A nanobody against a Lactobacillus PemK/MazF family toxin, one substitution at a time

The surface this nanobody covers on the toxin is mostly greasy, with a charged rim. Strand residues F10, T40, G41, F42, T43, V49, H51 and I92 form the middle, and P9 and P44 sit in loops beside them. Along one side runs a helix that offers L112 and I113 but also acidic E106 and D110, with basic K116 just beyond. The target is a type II toxin-antitoxin system toxin, a family best known for cutting RNA.

Target sequence: MMKNDHFQPFDVASIFWIYEEDIDSNKDKKRGKLRPGLITGFTPDGKAVFHKITTKFKNKSPFIKLRYYKIQDLKSAGLNRESYIDIKDSRIIKLDNIVKRGSLSEKDIDDLIDFKQTYPERLRKFQLKQINRNRGLER

The starting nanobody lays all three CDRs and some framework on that surface. In CDR1, L33 rests against the target's T43. In CDR2, T50, Y52, E55 and A57 gather around P44. In CDR3, W95 and F100 both reach F10 and T40, while N97 hydrogen-bonds to T40.

Starting design: EVQLVESGGGLVQAGGSLRLSCVASGITSDERLMAWYRQPPGNERDWVATIYDGETAYADSVKGRFTVSRDNAKNTLYLQMNSLEPEDTATYYCWDNDEFIWGQGTLVTVSS

The predicted pose of the binder on its target:
């Protein structure tokens, strides 16, 4: 439980992110990679909620890109490459041997909150665009 | 827009009790990870209590004195604080993990 005392929401840490196909597998060793993650909260059993941070953005569909927030102050976050927070892809992960990299800047925190809160309307507008394209084809 | 509004803070004598409320507006709430934090004057924000999926946890400094609870029908998170000590003096903040937001805070001052 003491590990929560060293982290706060909006801290960035390096975490082992198990690949999707291995999450529910019976493997003794699950495959994954180290990646940065954004801490947003702590569960009562001493784990934390991490949102995925990724550098892979260019080849994502326009639909997926709606949820990728571009970090502006990389140095504050302890990052050195153009990086994105996935506001929808989160996991609850043990804090064992977790090393803090940095924290989001105050401006990134404010912009991320706005980005998260506008997501439902941005998604609705995207979906209306898709419906209008389909109607155009059905005419 | 989603907002959290804390209330119930104030001045209280040591040994007293307060109940804090955090009302979430603009949210249709299911089971959510929510927490209370506090920031003593001139210090960092410290974790106080978490509620998630029917489970609760507390910082060692408040165990047995504070109770976190939730009324889902009212979208309200509560913090019952008993046996208050001067060291509990802080601005208390509610955190909603699903929305990535803090409330504005409510000040609790415990006098000796």
């Amino acid at each position: 439980m003491m590990k929560n005392d060293h982290f706060q929401p909006f801290d960035v840490a390096s975490i082992f992110w198990i690949y999707e196909e291995d999450i529910d597998s019976n493997k003794d060793k699950k495959r994954g990679k180290l990646r940065p993650g954004l801490i947003t909260g702590f569960t009562p059993d001493g784990k934390a909620v991490f949102h995925k941070i990724t550098t892979k953005f260019k080849n994502k569909s326009p639909f997926i890109k709606l949820r990728y927030y571009k970090i502006q102050d990389l140095k504050s976050a302890g990052l050195n490459r153009e990086s994105y927070i996935d506001i929808k892809d989160s996991r609850i992960i043990k804090l064992d041997n977790i090393v803090k990299r940095g924290s989001l800047s105050e401006k990134d925190i404010d912009d991320l909150i706005d980005f998260k809160q506008t997501y439902p309307e941005r998604l609705r507008k995207f979906q209306l665009k898709q419906i209008n394209r389909n109607r155009g084809l059905e005419r | 827009e989603v907002q959290l509004v804390e209330s119930g803070g104030g001045l209280v004598q040591a040994g007293g009790s307060l109940r804090l409320s955090c009302v979430a507006s603009g949210i249709t709430s299911d089971e959510r990870l929510m927490a209370w934090y506090r920031q003593p004057p001139g210090n960092e924000r410290d974790w106080v209590a978490t509620i998630y999926d029917g489970e609760t946890a507390y910082a060692d400094s408040v165990k047995g004195r504070f109770t976190v609870s939730r009324d889902n029908a009212k979208n309200t998170l509560y913090l019952q604080m008993n046996s208050l000590e001067p060291e509990d003096t802080a601005t208390y903040y509610c955190w909603d993990n699903d929305e990535f937001i803090w409330g504005q805070g409510t000040l609790v001052t415990v006098s000796s």

Numbering simply counts along each chain, so it is not a standard antibody scheme. Structures and binding effects here are all computed, none measured, and any of them may be mistaken. The starting design is the first incumbent; a trial's substitutions carry forward only if it replaces the incumbent.

1. The first trial pairs L to I at position 33 in CDR1 with T to D at position 56 in CDR2. L33 lies against the target's T43, and T56 only grazes P44. Binding is predicted to stay about the same, so the incumbent stands. I33 still meets T43 and D56 still grazes P44. Leucine and isoleucine are alike in size and greasiness, which probably explains why position 33 takes the swap quietly.

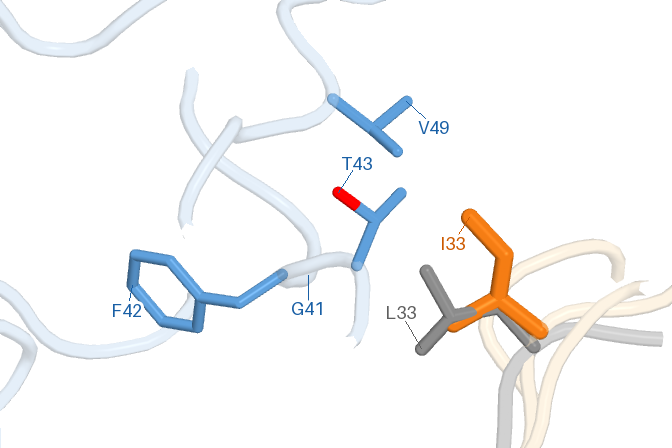
L33I in close-up, with the old side chain in gray, the new one in orange and the target's G41, F42, T43 and V49 in blue. Throughout, dashed lines are the polar contacts of just the one model drawn; the description keeps to bonds found in a majority of the models.

2. Next come T to M at position 56 and E to G at position 99. T56 is again the residue at the edge of P44, and E99, in CDR3, has only slight contact with the target's K116. No real change in affinity is expected, and the incumbent is kept. M56 touches P44 as lightly as threonine did, while the backbone of G99 now hydrogen-bonds to Q117. That new bond may offset the loss of an acidic side chain near a lysine, though the pair was not separated.

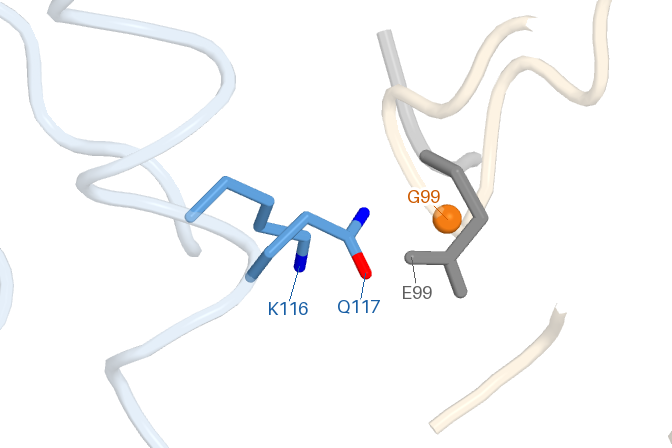
E99G in close-up, with the target's K116 and Q117.

3. This trial changes F to H at position 100, in CDR3. F100 is buried against F10, T40, H51 and L112 of the target. The substitution is predicted to impair binding severely, and the incumbent stays. The model no longer places the complex reliably, so no new contacts can be read. A likely reason is polarity: histidine is still a ring, but a much more polar one than phenylalanine, and F10 and L112 are greasy neighbors.

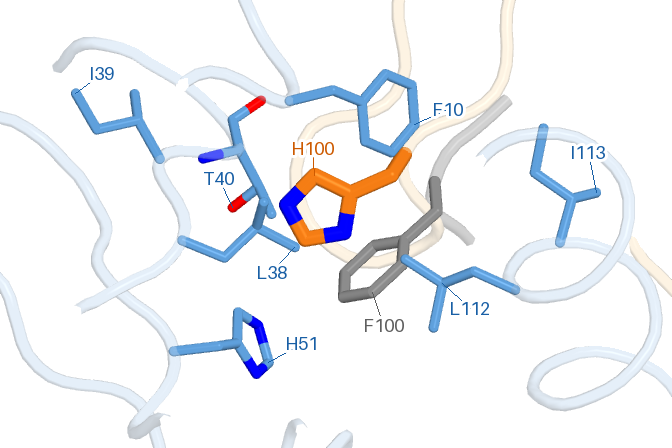
F100H laid onto the earlier design's pose, with target residues including F10, T40, H51 and L112.

4. The same position is tried with F to Y at position 100, starting again from phenylalanine and its contacts with F10, T40, H51 and L112. Predicted affinity comes out level, and the incumbent is not replaced. Y100 keeps T40, H51 and L112, adds K116 and a hydrogen bond to H51, but no longer touches F10. Tyrosine keeps a large aromatic ring, and its new hydrogen bond plausibly makes up for the lost contact.

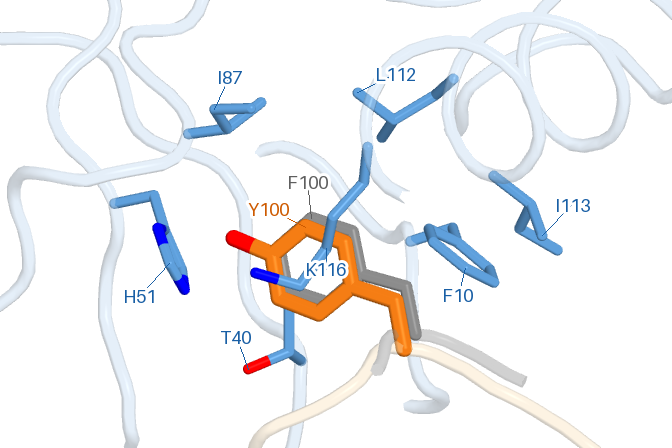
F100Y in close-up, with target residues including F10, T40, H51, L112 and K116.

5. Position 100 now goes from F to K, putting a charged chain where the ring met F10, T40, H51 and L112. A large loss of affinity is expected, and the incumbent remains. Again the predicted complex is too uncertain for contacts to be trusted. The probable problem is a positive charge pressed against greasy side chains.

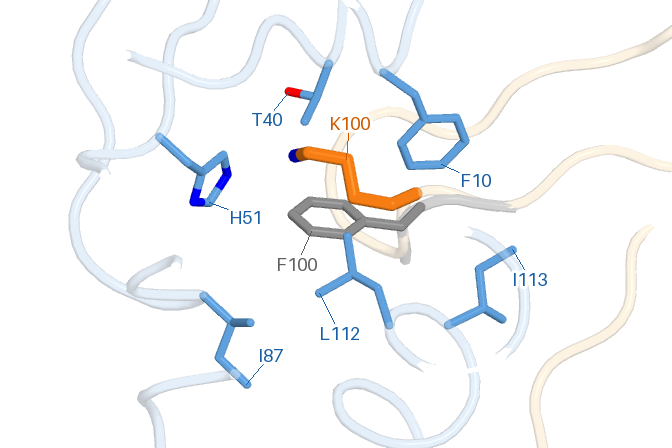
F100K laid onto the earlier design's pose, with target residues including F10, T40, H51 and L112.

6. Two CDR2 substitutions arrive together: Y to E at position 52 and A to P at position 57. Y52 leans on the target's T43, P44 and I92, and A57 sits against P44. Together they are predicted to impair binding badly, so neither is carried forward. No dependable pose remains to inspect. Swapping an aromatic ring for a negative charge beside I92 is a plausible cause, but proline at 57 could share the blame.

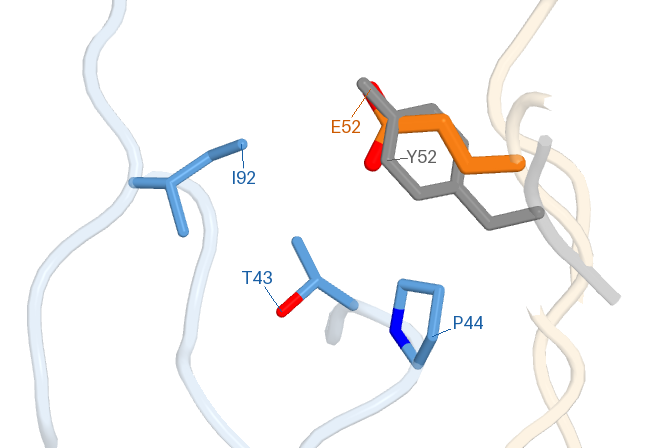
Y52E in close-up, with the target's T43, P44 and I92.

7. In CDR3, W to K at position 95 is combined with E to Y at position 99. W95 covers P9, F10 and T40 and hydrogen-bonds to the backbone of T40, while E99 lies at the edge of K116. The pair is expected to reduce affinity greatly, and the incumbent holds. Its pose is not reliable either. Lysine's charge fits poorly beside P9 and F10, which may be part of the trouble, but the trial cannot say how much belongs to Y99.

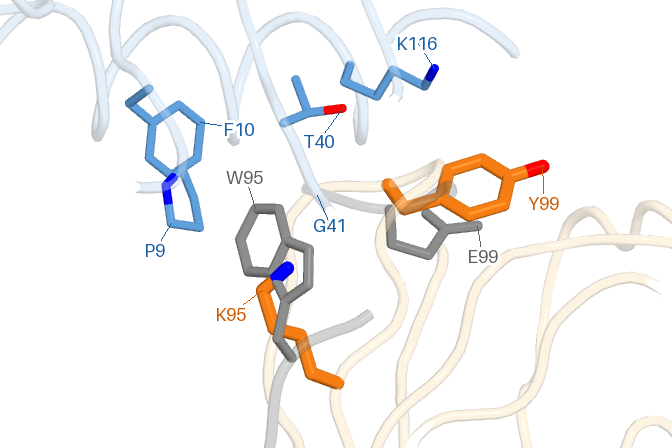
W95K and E99Y in close-up, with the target's P9, F10, T40, G41 and K116.

8. Here W to N at position 95 is made alone, giving up the same tryptophan and its contacts with P9, F10 and T40. Binding is predicted to be essentially unchanged, and the incumbent stays in place. N95 has no lasting contact with the target; elsewhere, the nanobody's W47 picks up the target's M1. So the many contacts of W95 seem to be worth less than they look, and losing them is unlikely to be the whole reason the K95 and Y99 pair failed in the model.

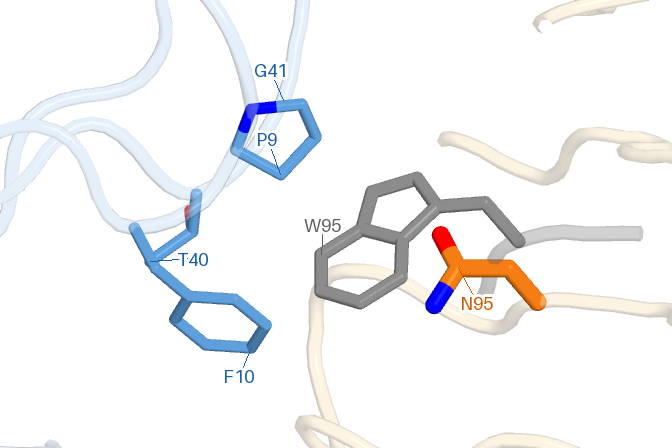
W95N in close-up, with the target's P9, F10, T40 and G41.

9. Back in CDR2, Y to F at position 52 is joined by E to S at position 55. Y52 touches T43, P44 and I92, and E55 touches P44. The prediction shows no clear shift in affinity, so the incumbent is retained. F52 keeps all three contacts and S55 keeps P44. Around them, W47 gains F42, while T50 loses P44 and N97 loses V49. Phenylalanine preserves the aromatic ring, which suggests that the tyrosine's hydroxyl matters little here.

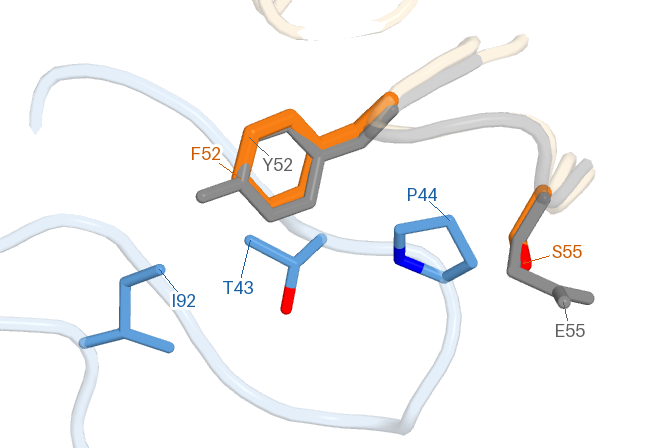
Y52F and E55S in close-up, with the target's T43, P44 and I92.

10. Position 55 is now changed by itself, from E to K, where the glutamate rests against P44. This substitution is predicted to improve binding, and the design carrying K55 becomes the incumbent. The lysine still lies on P44. W47 gains F42, T50 loses P44 and N97 loses V49, exactly the shifts seen with F52 and S55, so they do not explain the gain. Nor do the contacts show an acidic partner for the new positive charge; the reason stays open.

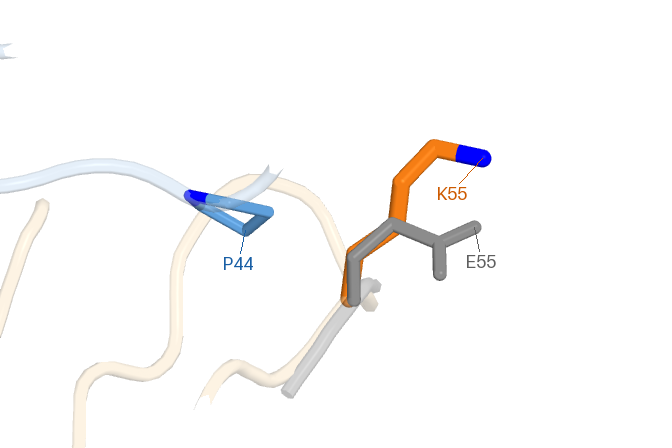
E55K in close-up, with the target's P44.

11. With K55 in place, A to G at position 57 and D to K at position 98 are made together. A57 sits against P44, and D98, in CDR3, hydrogen-bonds to K116 through its backbone. The pair is expected to enhance affinity, and both substitutions join the incumbent. G57 hardly reaches P44, and K98 keeps the backbone bond. T50 now meets T43 and P44 but leaves F42, while Y52 gives up T43 and I92. These contacts do not account for the improvement, and the trial cannot divide it between the two changes.

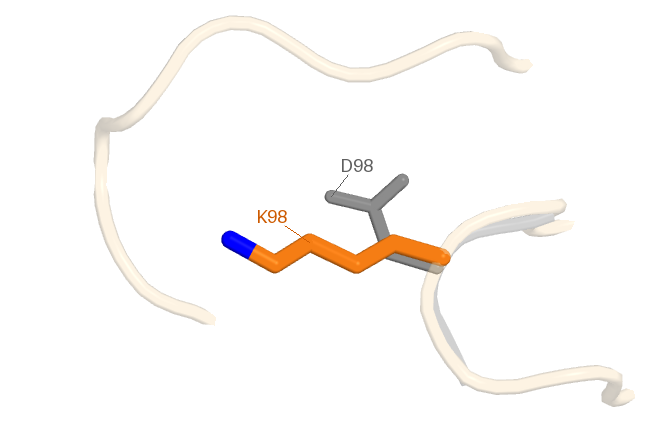
D98K in close-up, with no target residue close enough to be drawn.

12. On this incumbent, F to L is made at position 100, replacing the ring that touches F10, T40, H51 and L112. The substitution is predicted to impair binding, though less drastically than histidine or lysine did there, and phenylalanine is kept. L100 holds on to T40 alone, even as Y52 regains I92 and N97 regains V49. Leucine is greasy but smaller, so it probably fills the space less well in this setting.

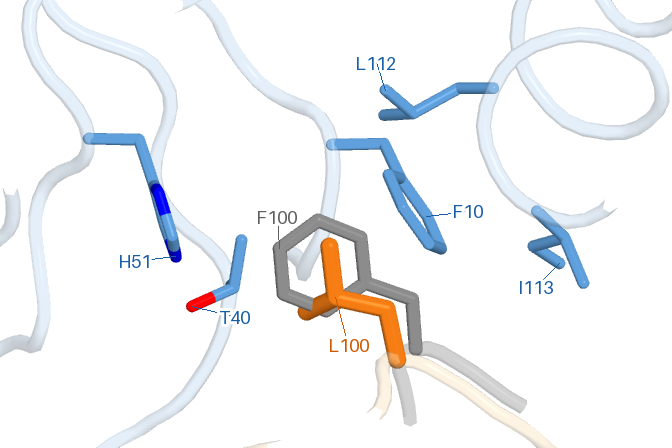
F100L in close-up, with target residues including F10, T40, H51 and L112.

13. The same F to L at position 100 returns, now with W to T at position 95. The old pair is W95 on P9, F10 and T40, and F100 on F10, T40, H51 and L112. A large gain in affinity is expected, and T95 and L100 enter the incumbent together. The whole pose shifts. T95 has no steady contact, but L100 now reaches T40, H51, I87 and L112. Elsewhere, E1 meets P120, Y37 hydrogen-bonds to the backbone of F42 and R45 forms a salt bridge with E106; N97 drops one hydrogen bond to T40, and K98 loses its backbone bond to K116. Since leucine was predicted to hurt beside W95, the benefit seems to depend on the combination. Perhaps removing the bulky tryptophan lets the loop settle differently. Threonine alone was not tried.

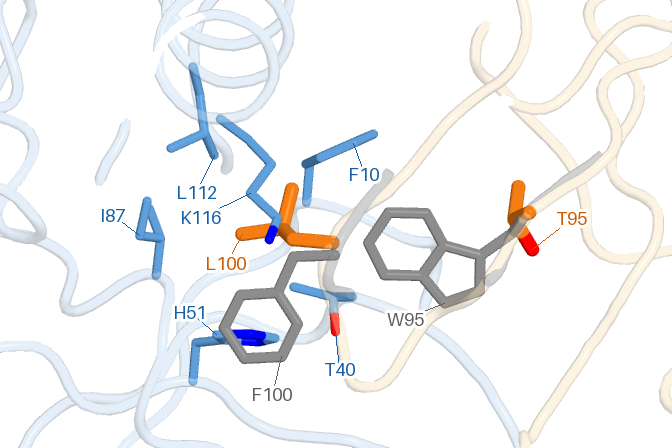
F100L and W95T in close-up, the old binder laid onto the new pose, with target residues including F10, T40, H51, I87 and L112.

14. In the shifted pose, N to M at position 97 is paired with L to W at position 100. N97 touches T40 and G41 and hydrogen-bonds with T40 through both its backbone and its side chain; L100 lies among T40, H51, I87 and L112. Predicted binding falls sharply, and the incumbent is unchanged. The model gives no trustworthy complex. Methionine cannot replace the asparagine side chain's hydrogen bond, which is one likely cost, but the bulk of W100 may matter as much.

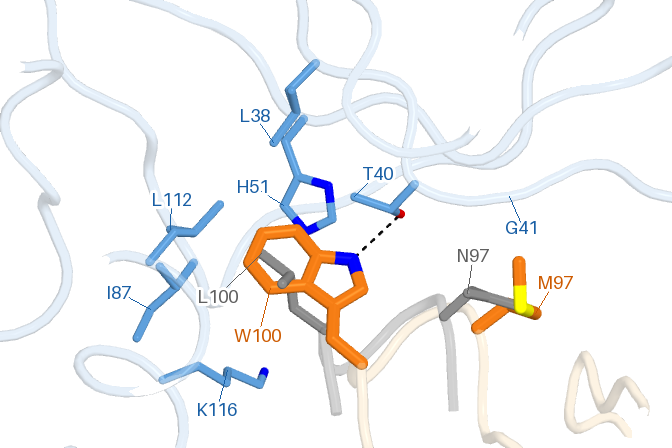
L100W and N97M in close-up, with target residues including T40, G41, H51, I87 and L112.

15. The last trial joins L to A at position 33 with G to E at position 57. L33 touches T43 and V49, and G57 is only at the fringe of P44. The pair is expected to reduce affinity heavily, so neither is kept. With no reliable pose, the cause must be inferred: alanine is much smaller than leucine and would leave T43 and V49 poorly covered, though E57 may contribute.

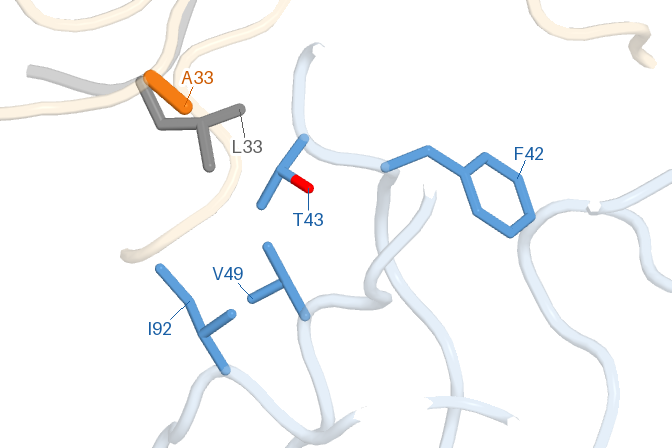
L33A laid onto the earlier design's pose, with the target's F42, T43, V49 and I92.

The overall best is therefore the design from trial 13, carrying K55, G57, T95, K98 and L100, with a large predicted gain over the start.

Final design: EVQLVESGGGLVQAGGSLRLSCVASGITSDERLMAWYRQPPGNERDWVATIYDGKTGYADSVKGRFTVSRDNAKNTLYLQMNSLEPEDTATYYCTDNKELIWGQGTLVTVSS

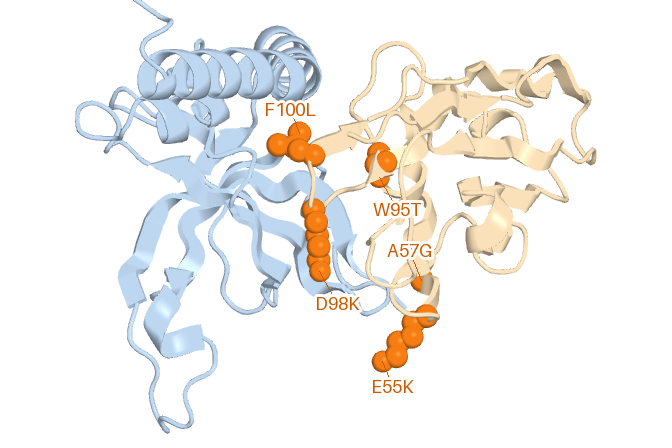
The whole final complex, target in pale blue and binder in pale orange, with the side chains that differ from the start as orange spheres.

What does this target want from a binder? At position 100, the predictions favor a greasy side chain facing T40, H51 and L112: phenylalanine or tyrosine beside W95, leucine once T95 is present. Histidine and lysine are best avoided there. Position 95 need not hold a large ring, and lysine looks risky. Position 33 suits leucine or isoleucine, with alanine doubtful. Position 52 seems to want an aromatic ring against P44 and I92, and glutamate is suspect. Asparagine at 97 is worth keeping for its hydrogen bonds to T40. Lysine is favored at 55 and, within a pair, at 98, although the contacts do not say why. Position 57 does well with glycine; proline and glutamate appeared only in pairs that fared badly. Position 56 seems to matter little. At the rim, the final model matches charges, with R45 on E106 and D110, and E99 on K88 and K116. Keeping those pairings is sensible, though glycine at 99 was tolerated in the original pose and R45 was never varied.